Designing an antibody Fv against a DUF4387 protein

A phenylalanine sits on a strand of the target, a DUF4387 family protein from Alphaproteobacteria. The site around it mixes hydrophobic side chains with arginines, lysines and aspartates.

Target: MAKLKDVARYVRSKAAGPFWITVDIFFPSRDVYDISRDAAGLATTAIEQALRLDPGSAKRVDVPDLAVIKYAYPRRHAQGGAFERDMHGGQQFVPLLELEI

Starting Fv: VH: QVQLQESGPGLVKPSQTLSLTCSFSGFSLSVSEMGVGWIRQPSGKGLEWLAHINRDGSTNYNPSLKSRLTISKDTSKNQVSLKITSVTAADTAVYFCARLVDEYLILDSWGQGTLVTVSS VL: DIQMTQSTSSLSASVGDRVTITCRASQSTDDEVNWYQQKPGKAVKLLIYWNKNLRSGVPSRFSGSGSGTDYTLTISSLQQEDFATYFCQQGHNGLVTFGQGTKLEIK

Folding the sequences together gives this model.
């Protein structure tokens, strides 16, 4: 078993407009992407659980030629709202770093 | 294997419309998260992005040129076309098409380019 | 819109040298800077995407670094085939902008 932080080259998140967050997982090569893409820990449901999202709210898109998996989901608080603590969405990926895959 | 190839007229007279076609293989705009864009390079100068079109038909144009540009696609033929109206000598350049990764705006595969000269 | 500036238009270097090419954005880009290599008569090649990610098949002597507005492409030990023009590029709000290019020449 390996943690996402030890398999991925780079993980990032950002706001996609005021209501959406995207998380991108970059793998170090196509071969590592091909091995990892079907891991249970990368299933959309596992990502939803790790990020505490409503079931079914996230969408996964693969970009195999760049060895990337993208997840998009609604943010709980609108960007710039009274309860926003991460206005640009740049820290949303942090709970995934310790995820077993 | 992704490949893109530009075709165009070579020579165009001033005030005419320049039409370019990008033919590509190894991916399809009907089933991928990709787009196709056009970039030009005047001799001895840098790269200038012109426009791109995405799988869903949405388009983006260079604002300084957009009144003269039209980009379109023919998904069944794996082709993307660009038209530039009212050309002048300033439009003389090598024209490239490239595959664009949708929301990432990464130009990950480029054609070899085709020279277009605007001259009387 | 974001402008990308490569203040150095050309560099001379020898095989084996460590070479750095810089690029400055007019606004912070959140590491969304890509690097391309162009040789005469050849298709432009993507080297680095999103600052830190090496395209498959690109030699490991190429790397990207920087953050915010200041970005650097580094070639750790220059090879004969690396003499080319290098462009940085950024996309923002659906618009694509290139730096002016830096030509790397044999000394």
């Amino acid at each position: 078993m390996a943690k996402l932080k030890d398999v991925a080259r780079y993980v990032r998140s950002k706001a996609a407009g005021p209501f959406w967050i995207t998380v991108d997982i970059f793998f170090p090569s196509r071969d590592v992407y091909d091995i990892s893409r079907d891991a249970a820990g990368l299933a959309t449901t596992a990502i939803e659980q790790a990020l505490r999202l409503d079931p079914g709210s996230a969408k996964r898109v693969d970009v195999p030629d760049l060895a990337v998996i993208k997840y998009a989901y609604p943010r709980r608080h609108a960007q710039g709202g009274a309860f926003e603590r991460d206005m640009h969405g740049g820290q949303q990926f942090v709970p995934l770093l310790e995820l077993e895959i | 294997q992704v490949q893109l190839q530009e075709s165009g007229p070579g020579l165009v007279k001033p005030s005419q419309t320049l039409s370019l076609t990008c033919s590509f293989s190894g991916f399809s705009l009907s089933v991928s998260e990709m787009g196709v864009g056009w970039i030009r390079q005047p001799s001895g100068k840098g790269l200038e992005w012109l426009a791109h079109i995405n799988r869903d038909g949405s388009t983006n144009y260079n604002p300084s040129l957009k009144s003269r540009l039209t980009i379109s696609k023919d998904t069944s033929k794996n082709q993307v076309s660009l038209k530039i109206t009212s050309v002048t000598a300033a439009d003389t350049a090598v024209y490239f098409c490239a595959r664009l990764v949708d929301e990432y705006l990464i130009l990950d595969s480029w054609g070899q380019g085709t020279l277009v000269t605007v001259s009387s | 819109d974001i402008q990308m500036t490569q203040s150095t238009s050309s560099l001379s270097a020898s095989v084996g040298d460590r070479v750095t090419i810089t690029c400055r954005a007019s606004q912070s880009t959140d590491d969304e800077v890509n690097w391309y290599q162009q040789k005469p008569g050849k298709a432009v090649k993507l080297l680095i995407y999103w600052n830190k990610n090496l395209r498959s098949g690109v030699p490991s002597r190429f790397s990207g670094s920087g953050s915010g507005t200041d970005y650097t492409l580094t070639i750790s030990s220059l090879q004969q085939e690396d003499f080319a023009t290098y462009f940085c590029q950024q996309g923002h709000n659906g618009l694509v902008t290139f730096g002016q290019g830096t030509k790397l020449e044999i000394k």

All structures and binding effects here are computed, not measured. Numbering is sequential along each chain. Binder residues are labelled heavy or light, and unlabelled residues belong to the target. Each candidate is built on, and compared with, the best design so far, called the incumbent.

What happens with two heavy CDR-H3 mutations, V to F at position 101 and D to Y at position 108?

Prediction: The effect is positive, and both are kept. Heavy V101 touches only L66, whereas the phenylalanine also reaches D24, V63, V68 and K70. Heavy Y108 removes a negative charge near D65 and rests against V63 and L66. Fuller packing and less repulsion may both contribute.

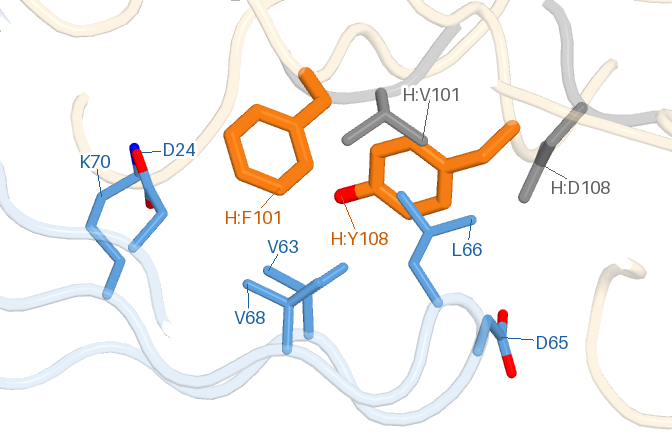
Heavy V to F at 101 and D to Y at 108 near V63, D65, L66 and V68, with old side chains gray, new ones orange and target residues blue. In every panel, a dashed line is a polar contact in that particular model; some don't hold up in repeat predictions, and the text doesn't count them.

How does light Y to N at framework position 49 fare?

Prediction: It is strongly deleterious. The tyrosine lies against F26 and L66 and hydrogen-bonds to the L66 backbone. Asparagine is probably too short to do the same, though the complex cannot be modelled reliably.

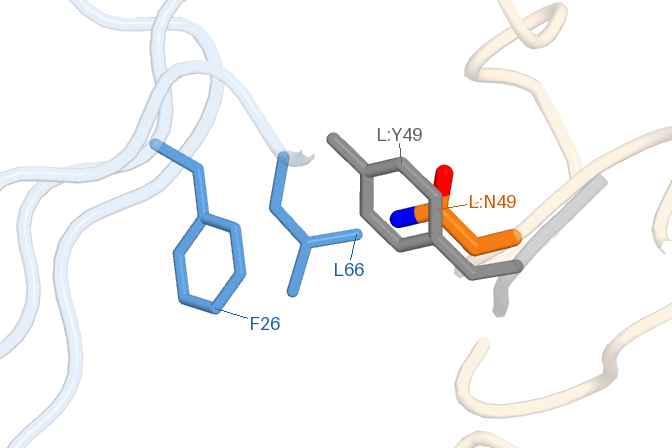
Light Y to N at 49, beside F26 and L66.

What about heavy Y to W at position 104 with light N to K at position 53?

Prediction: The effect is strongly negative. Heavy Y104 hydrogen-bonds to D24 and contacts F26, while light N53 hydrogen-bonds to R9. Crowding or repulsion from R9 is plausible, but no dependable arrangement emerges to show either.

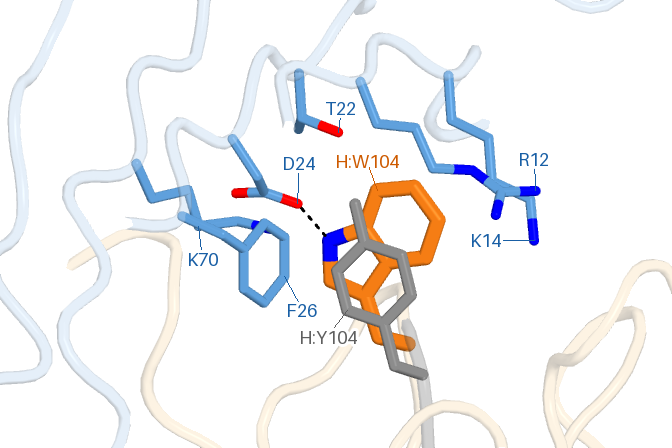
Heavy Y to W at 104, near K14, D24 and F26.

Does light R to Y at position 55, in CDR-L2, change anything?

Prediction: It is neutral and is not adopted. A salt bridge to D65 is lost and packing extends to L66, perhaps an even trade.

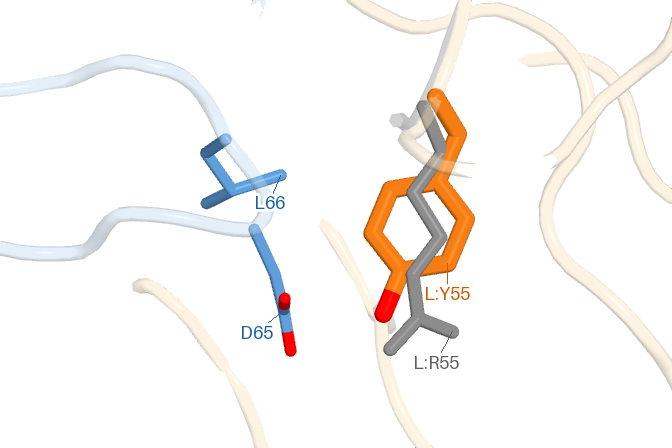
Light R to Y at 55, beside D65 and L66.

What does heavy F to W at position 101 do?

Prediction: It is deleterious. The larger ring gains F26 but loses D24 and V63, and heavy Y108 leaves L66. This patch seems to fit phenylalanine better.

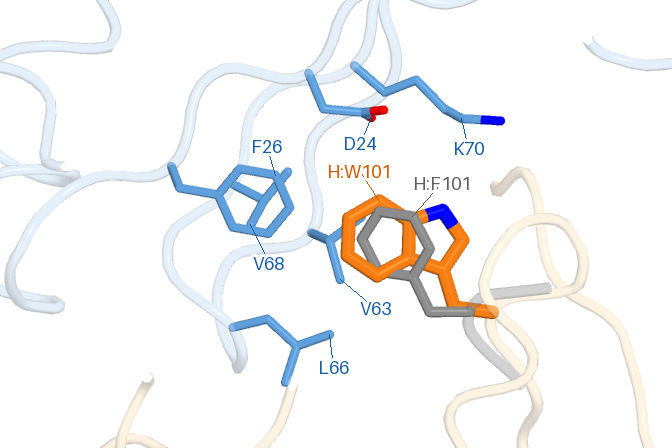
Heavy F to W at 101, among D24, F26, V63 and L66.

What follows from heavy F to S at position 101 with light N to L at position 53?

Prediction: The effect is negative. Serine gives up the ring's broad packing and only grazes K70. Light L53 trades a hydrogen bond to R9 for contact with Y10 and F26, which apparently does not compensate.

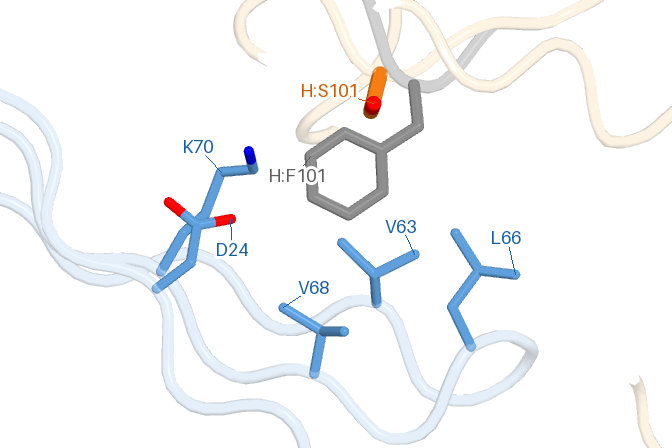
Heavy F to S at 101, near V63, L66 and K70.

What if heavy F to S at position 101 comes with light H to E at position 92?

Prediction: The pair is strongly deleterious. No trustworthy binding geometry results. Losing the ring probably matters, but light H92, in CDR-L3, has no stable target contact, so contacts do not explain the larger drop.

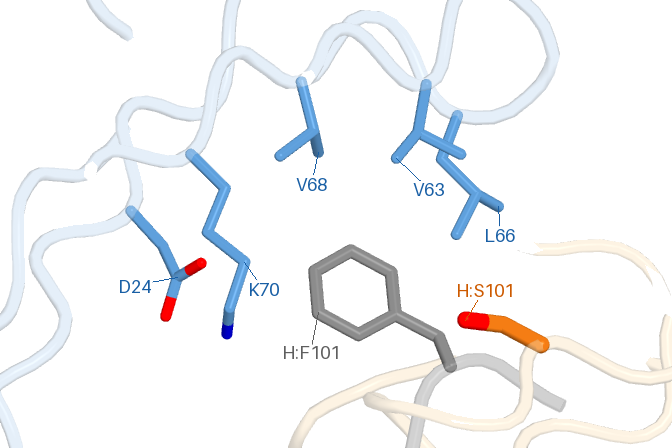
Heavy F to S at 101, with D24, L66 and V68.

And heavy F to S at position 101 with heavy R to K at position 55?

Prediction: The effect is negative. Heavy R55, in CDR-H2, only brushes T22 beforehand. Neither new side chain holds the target, and the Fv shifts. All three serine candidates lose, which implicates the missing ring without isolating it.

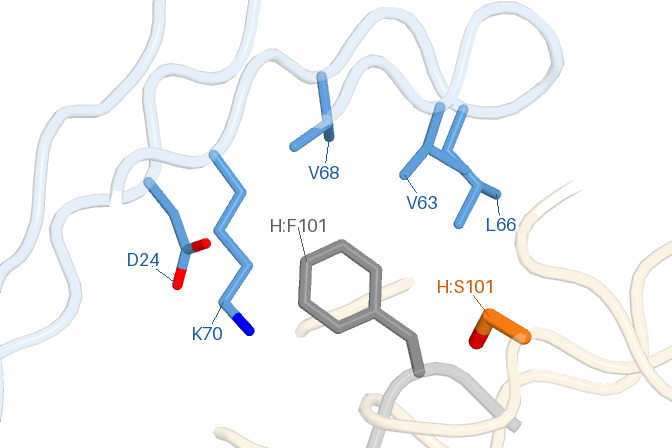
Heavy F to S at 101, facing V63, V68 and K70.

How does light W to M at position 50, in CDR-L2, compare?

Prediction: It is strongly beneficial and gives a new incumbent. Methionine keeps Y10 and F26, releases R12 and adds a backbone hydrogen bond with Y10. Light D30 gains a salt bridge and a backbone hydrogen bond with R12, suggesting that the slimmer side chain makes room for this pairing.

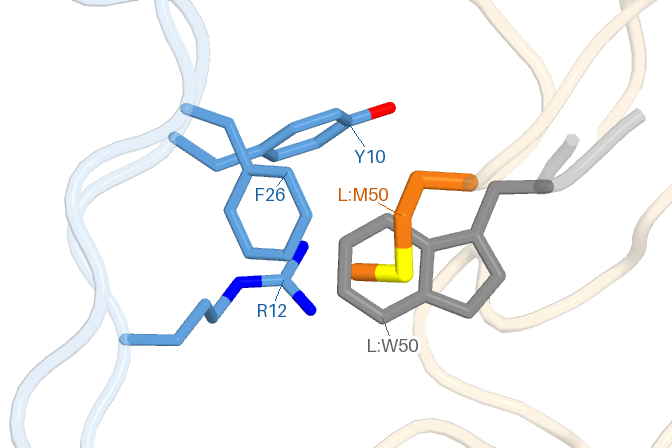
Light W to M at 50, beside Y10, R12 and F26.

What is the effect of heavy I to G at position 106, in CDR-H3?

Prediction: It is strongly negative. Isoleucine leans on L66, and glycine has no side chain to offer. Heavy F101 also loses D24 and F26, so added flexibility may rearrange the loop.

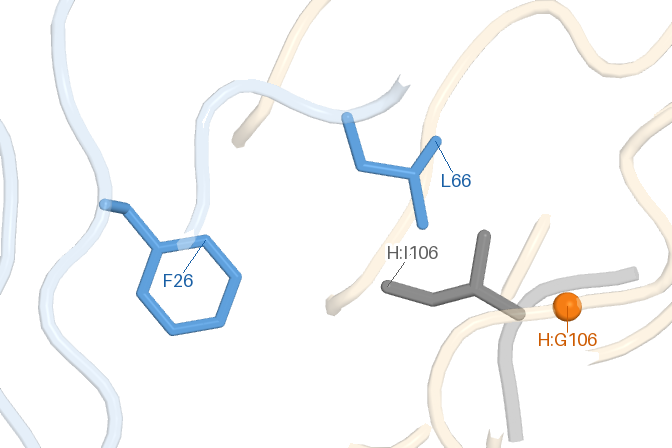
Heavy I to G at 106, near F26 and L66.

What about heavy E to D at position 33 with light M to W at position 50?

Prediction: Together they are strongly deleterious. The shorter CDR-H1 acid loses its salt bridge to K59. Tryptophan returns to R12, and the backbone hydrogen bond with Y10 disappears. Undoing the earlier gain is the likely main cause.

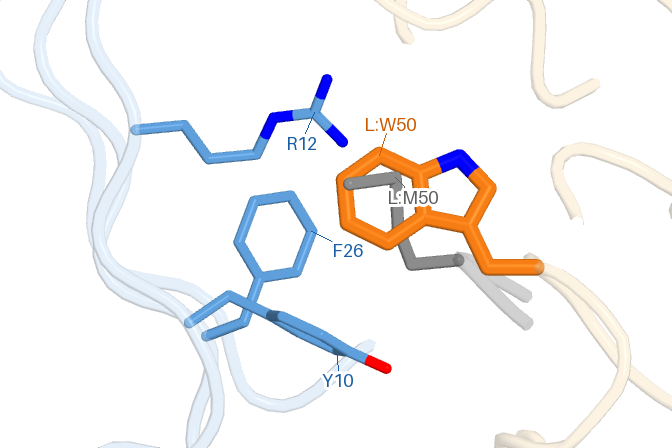
Light M to W at 50, with Y10, R12 and F26.

Does light E to D at position 32, in CDR-L1, matter?

Prediction: The effect is large and negative. The acid switches its salt bridge from K14 to R12, and light D30 loses both its links to R12. Glutamate's extra reach may keep the two acids from competing for one partner.

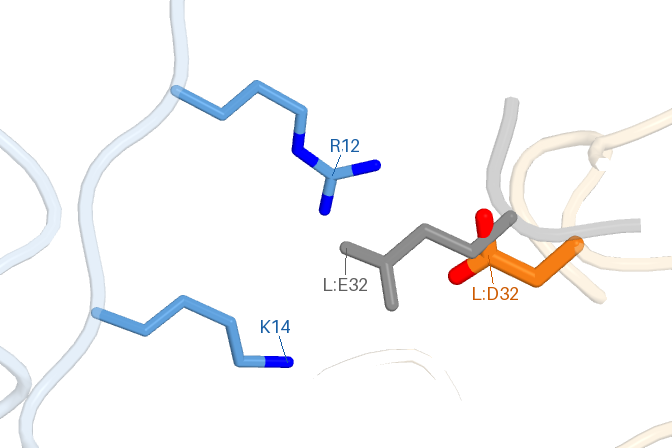
Light E to D at 32, beside R12 and K14.

How do heavy E to W at position 103 and light R to L at position 55 fare?

Prediction: They are beneficial, and both join the incumbent. Heavy W103 retains a backbone hydrogen bond with K14 and packs against A16, shedding both a salt bridge to K70 and a like charge near D24. Light L55 gives up its bonds to D65, which heavy R99 now pairs with. The credit cannot be divided between the mutations.

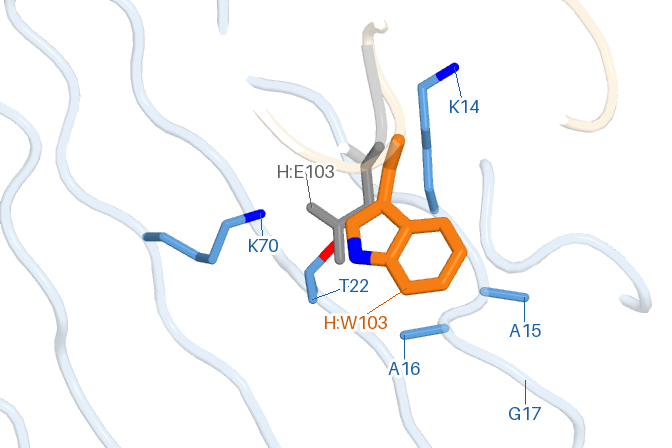
Heavy E to W at 103, near K14, A16 and K70.

What happens with light D to W at position 30 and light D to V at position 31?

Prediction: The effect is strongly negative. Tryptophan touches R12 but loses the salt bridge and backbone hydrogen bond, while valine loses the hydrogen bond and packing with Y10. This strand appears to prefer polar partners here.

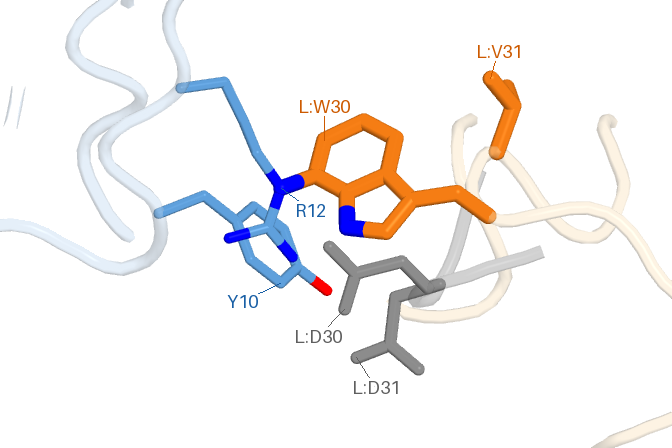
Light D to W at 30 and D to V at 31, beside Y10 and R12.

What of heavy Y to L at position 104 with light D to Y at position 30?

Prediction: This candidate is strongly deleterious. Heavy Y104 spans R12, K14, D24 and F26, whereas leucine reaches only F26. Light Y30 scarcely meets R12 and cannot form a salt bridge. Either loss could be responsible.

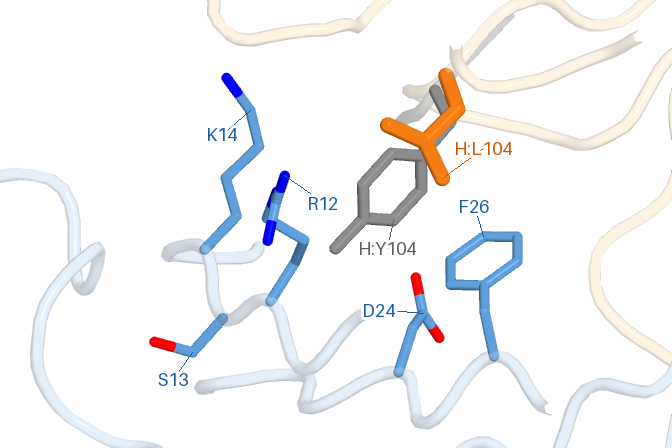
Heavy Y to L at 104, among R12, K14, D24 and F26.

How does light E to D at position 32 combine with light Y to M at position 49?

Prediction: A strongly negative effect results. Light E32 bridges both R12 and K14 in this incumbent, and aspartate holds neither. Methionine keeps L66 packing but loses F26 and the bond to the L66 backbone. Both positions also resist the earlier single mutations.

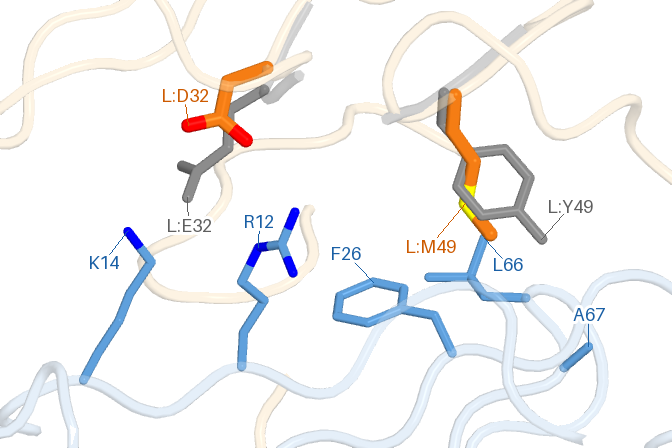
Light Y to M at 49 and E to D at 32, with R12, K14, F26 and L66.

What does light K to R at position 52, in CDR-L2, do?

Prediction: Little changes, and the incumbent stays. Both residues pack against R9 and share a backbone hydrogen bond with it. Arginine adds a hydrogen bond to Y10 but brings positive charge near R9, and these may cancel.

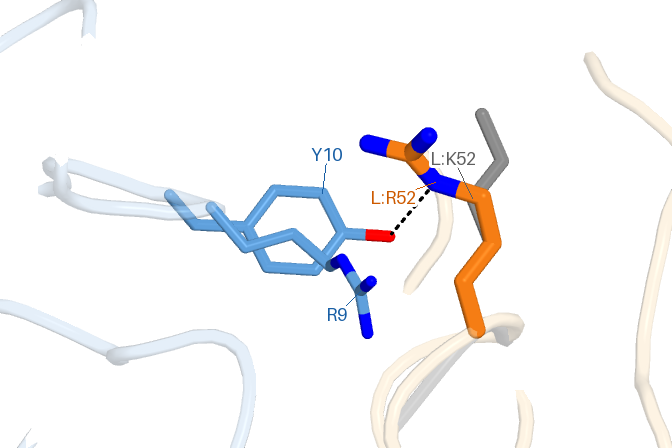
Light K to R at 52, beside R9 and Y10.

What about heavy E to D at position 33 alone?

Prediction: It is neutral and is not kept. Aspartate exchanges V61 contact for a salt bridge to K70. Although the background differs, this supports blaming light W50 for the earlier paired loss.

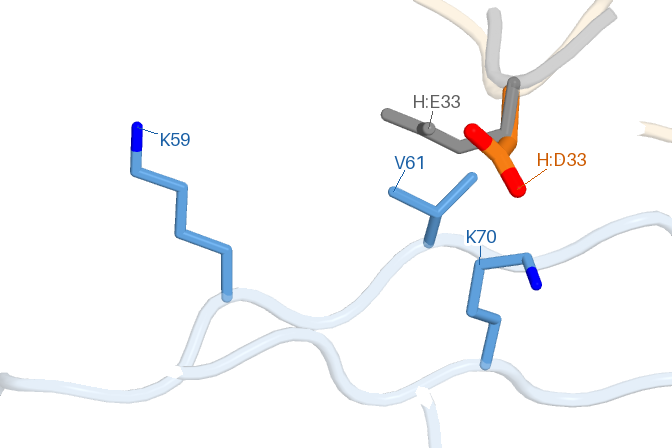
Heavy E to D at 33, near K59, V61 and K70.

The best design carries heavy F101, heavy W103, heavy Y108, light M50 and light L55. It is predicted to bind far better than the start, with a confidently modelled interface.

Final Fv: VH: QVQLQESGPGLVKPSQTLSLTCSFSGFSLSVSEMGVGWIRQPSGKGLEWLAHINRDGSTNYNPSLKSRLTISKDTSKNQVSLKITSVTAADTAVYFCARLFDWYLILYSWGQGTLVTVSS VL: DIQMTQSTSSLSASVGDRVTITCRASQSTDDEVNWYQQKPGKAVKLLIYMNKNLLSGVPSRFSGSGSGTDYTLTISSLQQEDFATYFCQQGHNGLVTFGQGTKLEIK

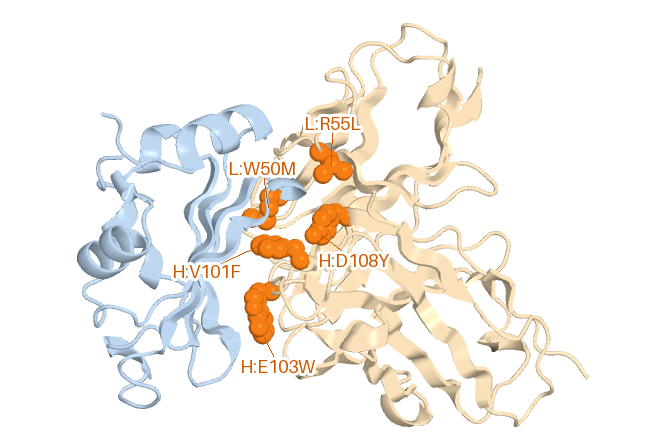
The final complex, with the target pale blue, the binder pale orange and side chains that differ from the start as orange spheres.

The predictions favor hydrophobic packing over F26, V63, L66 and V68. Heavy position 101 does best with phenylalanine, ahead of tryptophan and of the candidates with smaller residues. Heavy Y104, heavy Y108 and light Y49 supply further rings, and heavy position 106 needs more than glycine.

Along the basic strand from R9 to K14, the predictions favor flexible methionine over tryptophan at light position 50, aspartates at light positions 30 and 31, and glutamate's full reach at light position 32. Heavy position 33 and light positions 52 and 55 tolerate some change. The mutations to avoid are those that strip rings from the hydrophobic patch, crowd R12, or shorten or remove the acids facing R12 and K14.